# Side chain edits in a minibinder for a Paenibacillus DUF5071 protein

The target is a DUF5071 domain-containing protein from Paenibacillus, and the sequence used here may be a single domain of it. Its binding site spans helices and loops, mixing hydrophobic side chains with polar and charged ones.

Target sequence: MVLNDVKQYLPTDKCDYDSIDRLKSLKPEELQRIIPELLEWTQDINWPVAPKIIEILLPVDKLLLPQLKVILRCNEYDWIEICLLGIVEELKTETIVGLKEELLMLSKSTNPNFIEYEIPQICKDIMSKHFMD

The binder has 69 residues and starts from this sequence: REPRVWSDWWIDGFLSSPLVRLLFLRQAKRYARRTGARLPPNLESYAFLREFFIFAWNEEEAAEVAAEQ

Backbone model:
């Protein structure tokens, strides 16, 4: 059906720029169906498709929330860094407020890898910019 | 086997992204803290970011080869 058809638009490797052009033709509701799969391609900023996928996803804004909540609660600190700095910071304030629980949790983390990646401070800065100011 | 992404035009497009530059600078700082390596004084230079990207890409390729054993 439409979901299966839309999956053919996914990148086939980390350098698949042809898929980027095809993804730009999708409507937001079509992109929504593959948001989890698309976000998997943002796991490593060294992957050439990663920044391009982020640019495609940013306009759908609040549709990213369910999958961002999943990612921000995992232990993949390099992926979390990319999502915070490349996606969450660029969302609308009302959308960022929907991540309050996750941002608060990360801001208090004592995990050594999260601290090395400065994730607690990134989250504090986001909350300071967008919450109750 | 060399990656097909090393053309100067392609790398220039990739490194033109402020997000890529920010994250690469953060990666370089973490690498220096881990290894004691000294960072060059102009971390935002195109030449440094290009060399660091190539270094990071080659480390990822080496890890993939090792995992296949």
């Amino acid at each position: 059906m439409v979901l299966n058809d839309v999956k053919q638009y996914l990148p086939t490797d980390k350098c698949d720029y042809d898929s980027i052009d095809r993804l730009k033709s999708l409507k937001p509701e079509e992109l929504q169906r593959i948001i989890p799969e698309l976000l998997e391609w943002t796991q490593d900023i060294n992957w050439p498709v990663a920044p391009k996928i982020i640019e495609i996803l940013l306009p759908v804004d609040k549709l990213l929330l369910p999958q961002l909540k999943v990612i921000l609660r995992c232990n993949e600190y390099d992926w979390i860094e990319i999502c915070l700095l490349g996606i969450v910071e660029e969302l609308k304030t009302e959308t960022i407020v929907g991540l309050k629980e996750e941002l608060l949790m990360l801001s208090k983390s004592t995990n050594p890898n999260f601290i090395e990646y400065e994730i607690p401070q990134i989250c504090k800065d986001i909350m300071s910019k967008h919450f109750m100011d | 086997r060399e990656p097909r992404v090393w053309s100067d035009w392609w790398i220039d497009g990739f490194l033109s992204s402020p997000l890529v530059r920010l994250l690469f600078l953060r990666q370089a700082k973490r690498y220096a803290r881990r290894t004691g390596a000294r960072l060059p004084p102009n971390l935002e230079s195109y030449a440094f970011l290009r060399e660091f990207f190539i270094f990071a890409w080659n480390e990822e390729e080496a890890a993939e080869v090792a995992a296949e054993q």

All structures and outcomes here come from a structural model, so they are plausible predictions that no measurement has confirmed. Every edit is in the binder, and each mutant is built on and compared with the best design so far, called the reference.

1. The first mutant combines p.Trp10Glu and p.Phe14His in helix 1, where Trp10 rests against target Tyr17 and Pro48, and Phe14 against target Asn46, Pro48 and Pro51. It ranks higher and becomes the reference. Glu10 hydrogen-bonds to target Tyr17 and His14 to the backbone of target Ile45, while binder Trp57 trades target Pro48 for Asn46. The new hydrogen bonds may explain the gain, though neither edit can be credited alone.

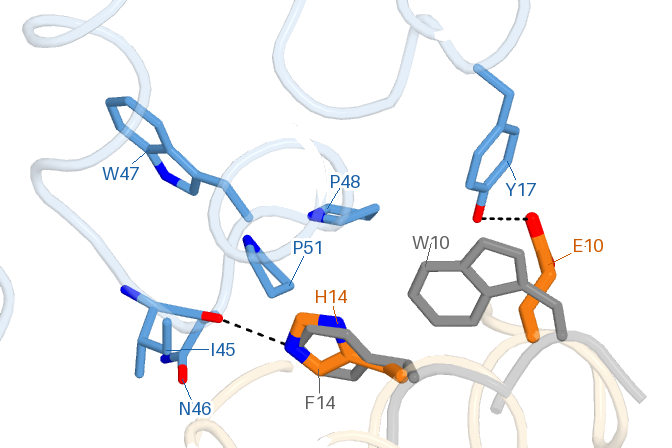
Edits p.Trp10Glu and p.Phe14His, with old side chains in gray, new ones in orange and target residues, including Tyr17, Ile45 and Pro51, in blue. The close-ups each come from a single predicted structure, whose polar contacts are dashed; the text follows the consensus of the predictions, so the two can differ.

2. In helix 3, p.Trp57Asp puts a small acid in place of a large ring that touches target Lys14 and Asn46. The edit is predicted to be harmless, and the reference stays. Asp57 makes no lasting contact, and binder Glu61 loses its salt bridge to target Lys14, so this corner seems to contribute little in the current design.

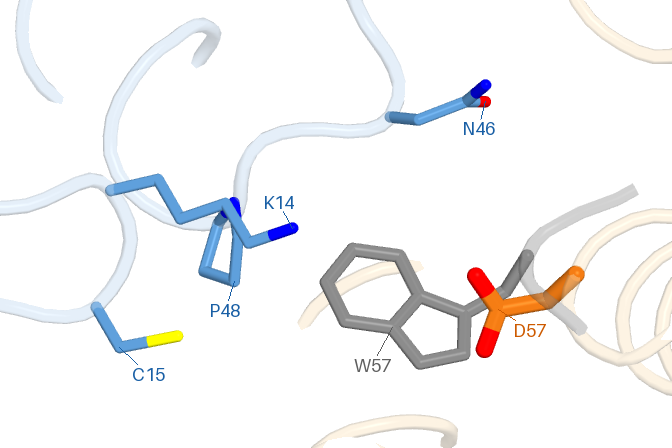
Edit p.Trp57Asp beside target Lys14, Cys15, Asn46 and Pro48.

3. Next come p.Arg4Tyr, at a loop residue lying against target Cys15, and p.His14Tyr, at the histidine that meets target Ile45 and Pro51. This mutant ranks lower. The tyrosines preserve those contacts and Tyr14 adds target Pro48, but binder Glu10 loses its hydrogen bond to target Tyr17. The larger ring at 14 may nudge helix 1, although Tyr4 could also be responsible.

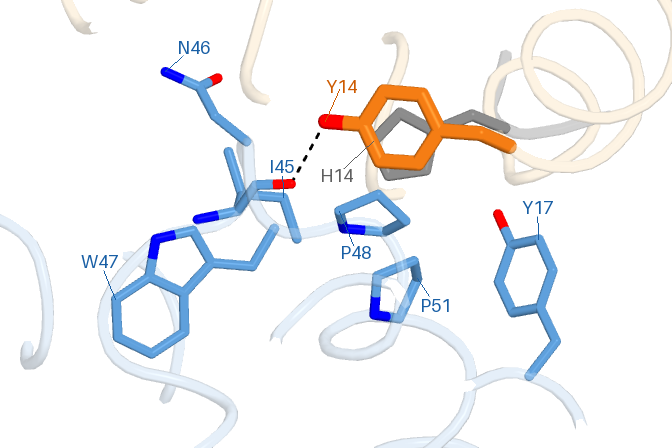
Edit p.His14Tyr with target Tyr17, Ile45, Pro48 and Pro51.

4. Edit p.Arg38Gln alters a loop residue with no stable target contact. Alongside it, p.Glu60Gln neutralizes a helix 3 acid that hydrogen-bonds to target Asn46 and Trp47 but sits near the like charge of target Asp44. The ranking is about the same, and neither edit is kept. Gln60 hydrogen-bonds to that aspartate instead, so relief from repulsion may be offset by the bonds given up.

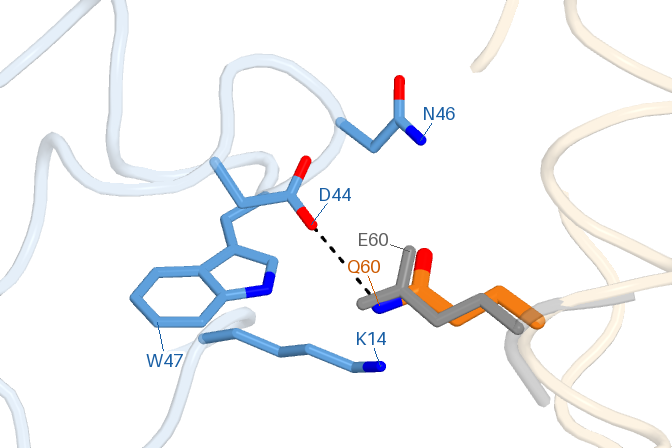
Edit p.Glu60Gln near target Asp44, Asn46 and Trp47.

5. Helix 2 receives p.Gln27Tyr and p.Arg34Asn. Gln27 only grazes target Ile45 and Asn46, whereas Arg34 forms a salt bridge with target Glu116. Together the edits are predicted to be harmless, and the reference is unchanged. Tyr27 finds no steady partner, and Asn34 hydrogen-bonds to the same glutamate, suggesting that a neutral polar group can serve here.

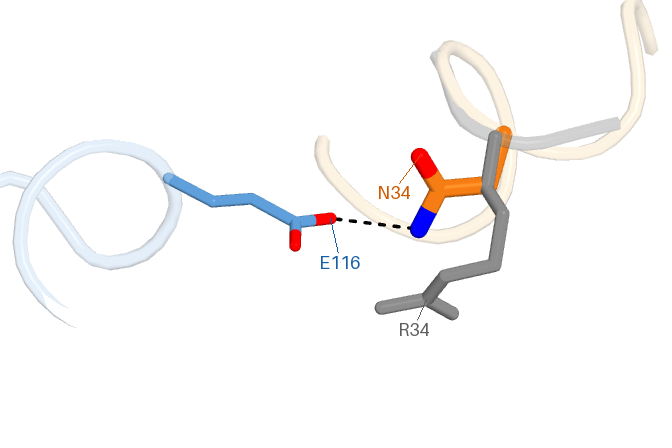
Edit p.Arg34Asn and target Glu116.

6. The single edit p.Arg26Lys changes a well-connected helix 2 residue. Arg26 forms salt bridges with target Glu81 and Glu118, leans on target Leu85 and hydrogen-bonds to the backbone of target Tyr117. The mutant ranks about level and is not adopted. Lys26 gives up the backbone bond but keeps the salt bridges and the leucine contact, so a long, positive side chain appears sufficient.

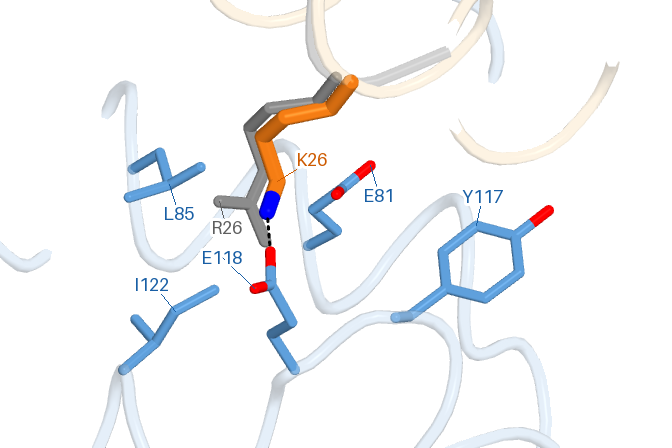
Edit p.Arg26Lys among target Glu81, Leu85, Tyr117 and Glu118.

7. With p.Arg26Trp, an aromatic ring replaces the arginine bridging target Glu81 and Glu118, while p.Trp57Gln removes the ring beside target Lys14 and Asn46. The pair is predicted to be harmful. Trp26 lies against target Leu85, Glu118 and Ile122 but cannot form salt bridges, and Gln57 merely brushes target Asn46. Since this reference tolerates losing Trp57 in mutant 2, the missing charge at 26 is the likelier cause.

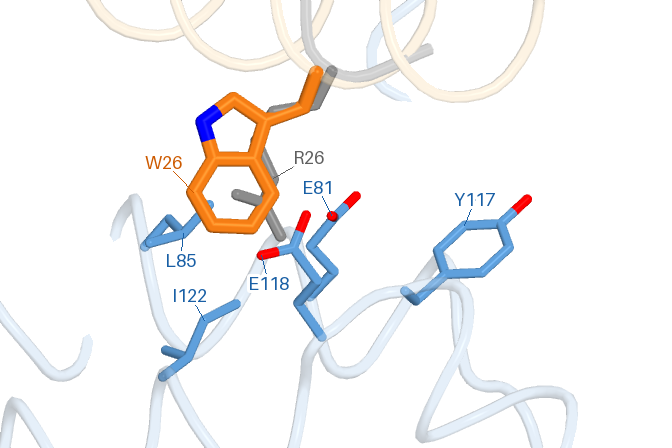
Edit p.Arg26Trp with target Glu81, Leu85, Glu118 and Ile122.

8. Edit p.Phe53Tyr adds a hydroxyl to a helix 3 ring that contacts target Asn46. It is predicted to be harmless and is not carried forward. Tyr53 keeps the contact and gains a hydrogen bond to that asparagine's backbone. The bond may do little more than repay the cost of taking its partners away from water.

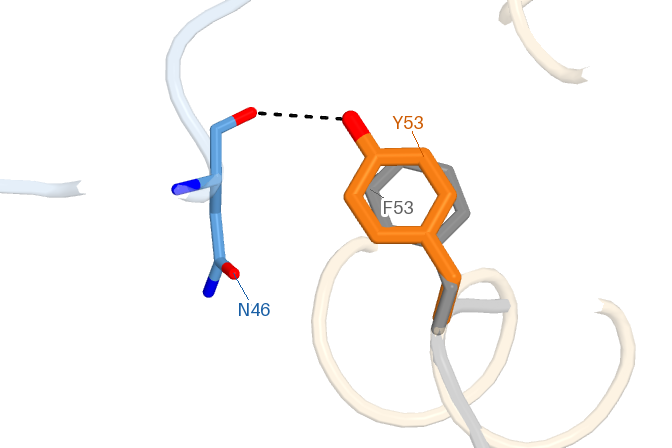
Edit p.Phe53Tyr next to target Asn46.

9. Also in helix 3, p.Trp57Ser trims away the ring touching target Lys14 and Asn46, and p.Glu61Gln neutralizes an acid paired with that lysine. The ranking hardly moves, so the reference stands. Neither new residue holds on to the target, and binder Glu64 loses its salt bridge to the lysine too. As in mutant 2, this design seems to depend little on these contacts.

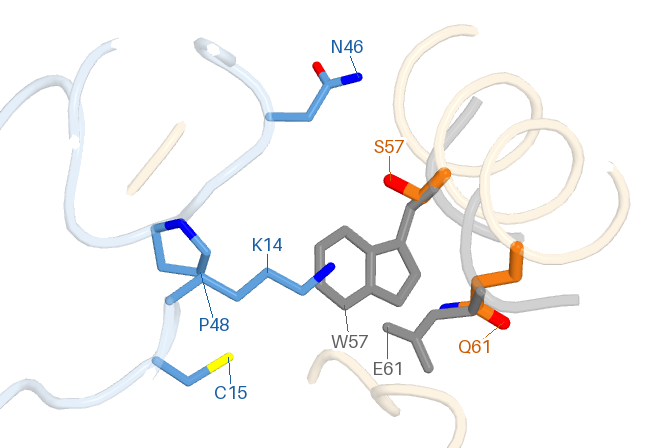
Edits p.Trp57Ser and p.Glu61Gln near target Lys14, Cys15 and Asn46.

10. This mutant carries p.Phe24Asp and p.Arg26Ile in helix 2. Phe24 covers target Ile45 and Asn46, and Arg26 pairs with target Glu81 and Glu118. It ranks far lower. The model cannot place the binder with confidence, so no new contacts can be read. Putting an acid against a hydrophobic residue and removing a positive charge from an acidic patch are both plausible causes.

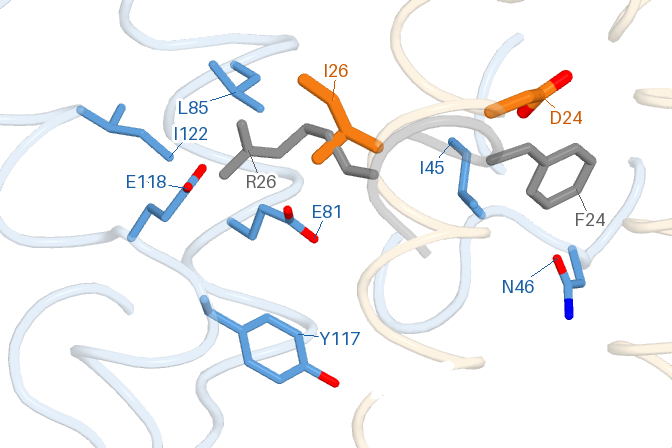
Edits p.Phe24Asp and p.Arg26Ile laid onto the reference's pose, with target Ile45, Asn46, Glu81 and Glu118.

11. Edit p.Arg4Leu replaces the loop arginine against target Cys15, and p.Ala56Gln lengthens a helix 3 residue that just reaches target Asn46. The combination is predicted to be harmless but is not retained. Leu4 skims target Lys14 and Cys15, and Gln56 remains marginal, which suggests peripheral roles. Binder Glu10 also loses its hold on target Tyr17 at no evident cost, so that loss alone probably does not explain mutant 3.

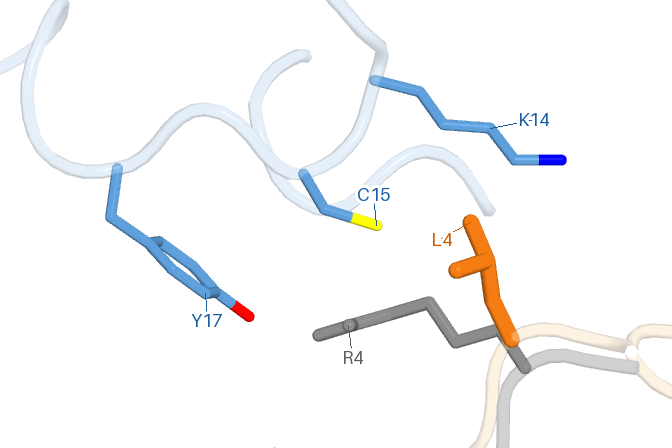
Edit p.Arg4Leu with target Lys14, Cys15 and Tyr17.

12. In p.Arg33Lys, one positive residue replaces another at a helix 2 position in faint contact with target Glu116. The mutant ranks alongside the reference, which stays. Lys33 has no persistent partner, and the arginine presumably had little to lose.

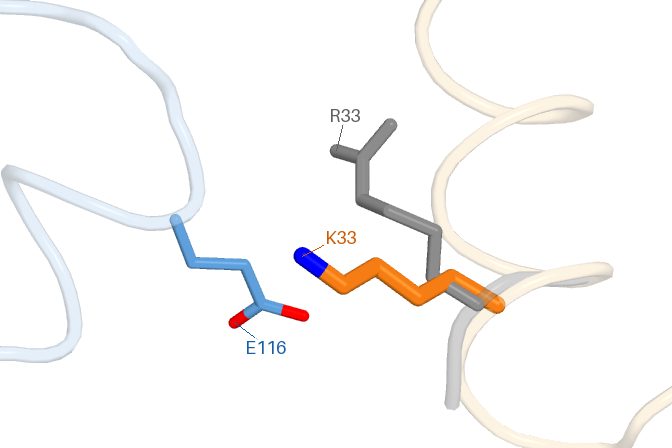
Edit p.Arg33Lys and target Glu116.

13. Helix 2 now takes p.Val20Trp, enlarging a residue nestled against target Ile45 and Pro51, and p.Arg26Leu, removing the charge between target Glu81 and Glu118. These edits are predicted to be very harmful. Trp20 adds target Ala50 and Ile54 and a hydrogen bond to the target's Ile45 backbone, but Leu26 scarcely reaches the surface. Binder Leu19 and Leu23 lose target Ile45 and Ile82, respectively. The bulky ring may unseat the helix, compounding the loss of the salt bridges.

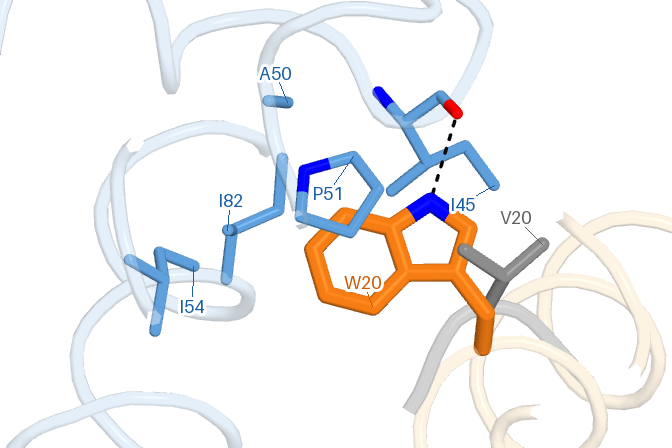
Edit p.Val20Trp among target Ile45, Ala50, Pro51 and Ile54.

14. Edit p.Trp6Leu shrinks a loop residue that rests on target Pro48. The mutant ranks far higher and becomes the reference. Leu6 itself only grazes target Cys15, but binder His14 now reaches target Pro48, and binder Trp57 settles against target Cys15 and Pro48. Binder Leu19 loses target Ile45. A likely reading is that Trp6 occupied space its neighbors can use better.

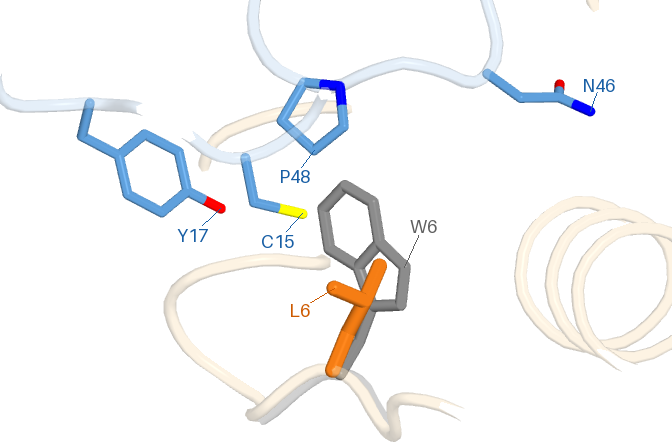
Edit p.Trp6Leu near target Cys15, Tyr17, Asn46 and Pro48.

15. Here p.His14Asn is paired with p.Ala56Gly. His14 hydrogen-bonds to the backbone of target Ile45 and lies against target Pro48 and Pro51, while Ala56 brushes target Asn46. The result ranks far lower. Asn14 bonds instead to target Tyr17 and the Pro48 backbone, Gly56 has no steady contact, and binder Trp57 loses target Lys14 and Cys15. The rearranged bonding could be responsible, as could glycine's tendency to loosen a helix.

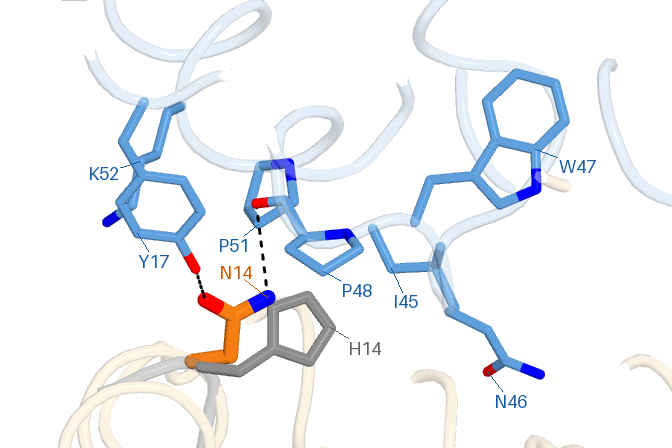
Edit p.His14Asn with target Tyr17, Ile45, Pro48 and Pro51.

16. Edit p.Trp57Gln returns on its own, with Trp57 now lying against target Lys14, Cys15 and Pro48. It is predicted to be very harmful. Gln57 only skims target Asn46, and binder Glu61 and Glu64 lose their salt bridges to target Lys14. Mutants 2 and 9 shed this ring without penalty, albeit for different residues, so it seems to become important once Leu6 lets it sit differently.

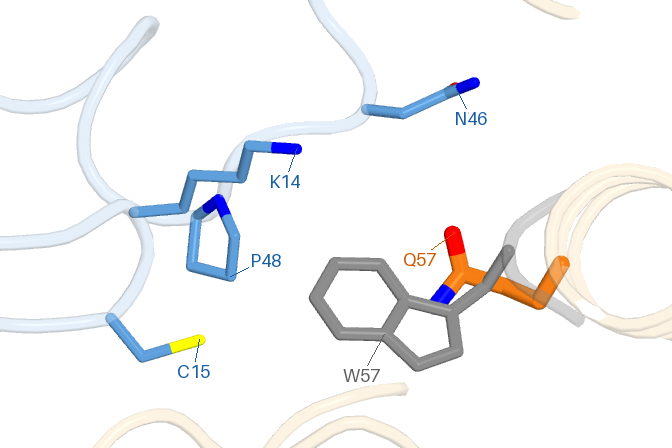
Edit p.Trp57Gln beside target Lys14, Cys15, Asn46 and Pro48.

17. The next mutant joins p.Arg26Tyr, at the arginine paired with target Glu81 and Glu118, to p.Glu60Asn, at the acid that bonds to target Asn46 and lies near target Asp44. It ranks lower. Tyr26 touches target Glu81, Leu85, Glu118 and Ile122 without salt bridges, and Asn60 hardly reaches the aspartate. Although the edits are not separated, this again suggests that packing cannot replace charge at 26.

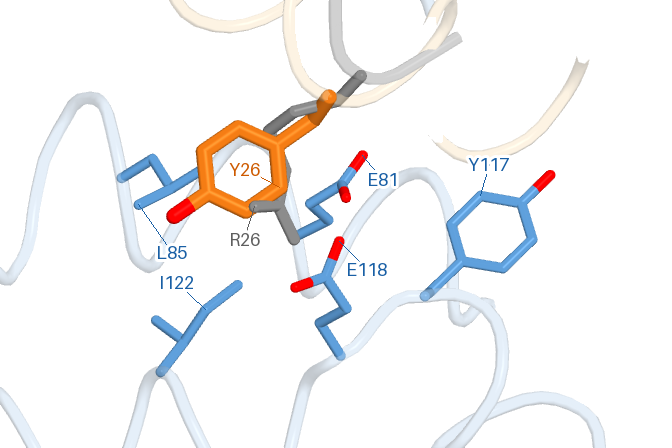
Edit p.Arg26Tyr among target Glu81, Leu85, Glu118 and Ile122.

18. Edit p.Leu43Pro changes a loop residue with no lasting target contact, and p.Glu60Gln again replaces the acid bonded to target Asn46 and close to target Asp44. The pair is predicted to be helpful and becomes the reference. Gln60 exchanges repulsion for a hydrogen bond to the aspartate, while Pro43, still without a partner, may stiffen its loop. Because Gln60 brings no gain in mutant 4, the contacts do not settle which edit matters.

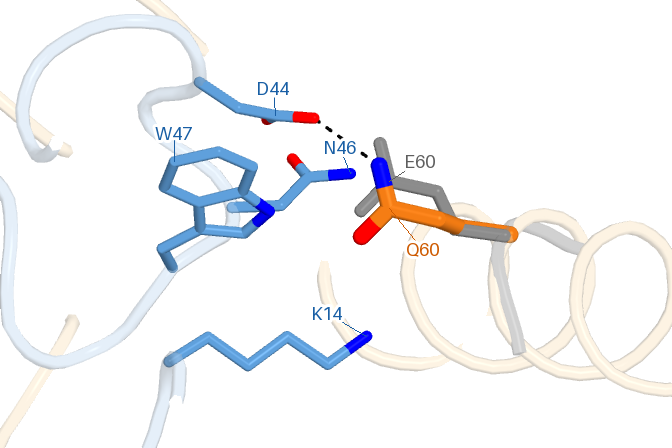
Edit p.Glu60Gln with target Lys14, Asp44, Asn46 and Trp47.

19. In the loops, p.Arg4Lys swaps the residue against target Cys15, and p.Ala37Val enlarges one with no regular target contact. They are predicted to be harmless, and the reference is kept. Lys4 still meets the cysteine and Val37 engages nothing, consistent with an essentially unchanged interface.

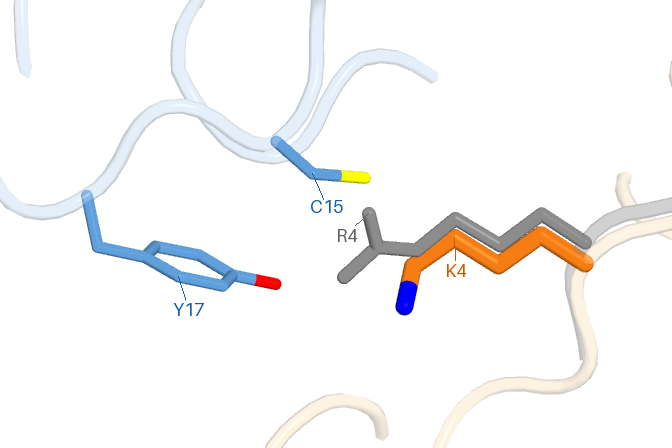
Edit p.Arg4Lys near target Cys15 and Tyr17.

The best design overall is mutant 18, which carries p.Trp6Leu, p.Trp10Glu, p.Phe14His, p.Leu43Pro and p.Glu60Gln. It ranks far higher than the start, and its interface is predicted with confidence.

Final sequence: REPRVLSDWEIDGHLSSPLVRLLFLRQAKRYARRTGARLPPNPESYAFLREFFIFAWNEQEAAEVAAEQ

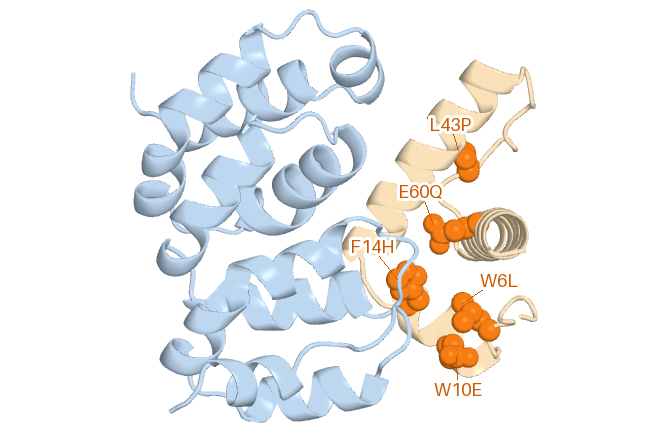
The whole final complex, with the target in pale blue, the binder in pale orange and side chains that differ from the start as orange spheres.

Against this target, the predictions favor a helix 2 that combines hydrophobic packing with positive charge. Binder Leu19, Val20, Leu23 and Phe24 cover the surface around target Ile45, Pro51, Ile82 and Leu85, while binder Arg26, Arg30 and Arg34 meet target Glu81, Glu116 and Glu118. Position 26 does best with arginine or lysine. Every mutant with a neutral residue there ranks lower, though each carries a second edit. An acid at 24 and a bulky ring at 20 look risky, with the same caveat, whereas positions 33 and 34 appear more forgiving.

Around the target's loops, the predictions favor binder Glu10 and His14 as hydrogen-bonding partners for target Tyr17 and the Ile45 backbone. Tyrosine and asparagine at 14 appear only in lower-ranked pairs. The clearest single-edit preferences are for leucine over tryptophan at binder position 6 and, with that leucine present, for keeping Trp57 against target Lys14, Cys15 and Pro48. In the favored arrangement, binder Glu61 and Glu64 pair with target Lys14, while neutral Gln60, adopted together with Pro43, avoids placing a negative charge beside target Asp44.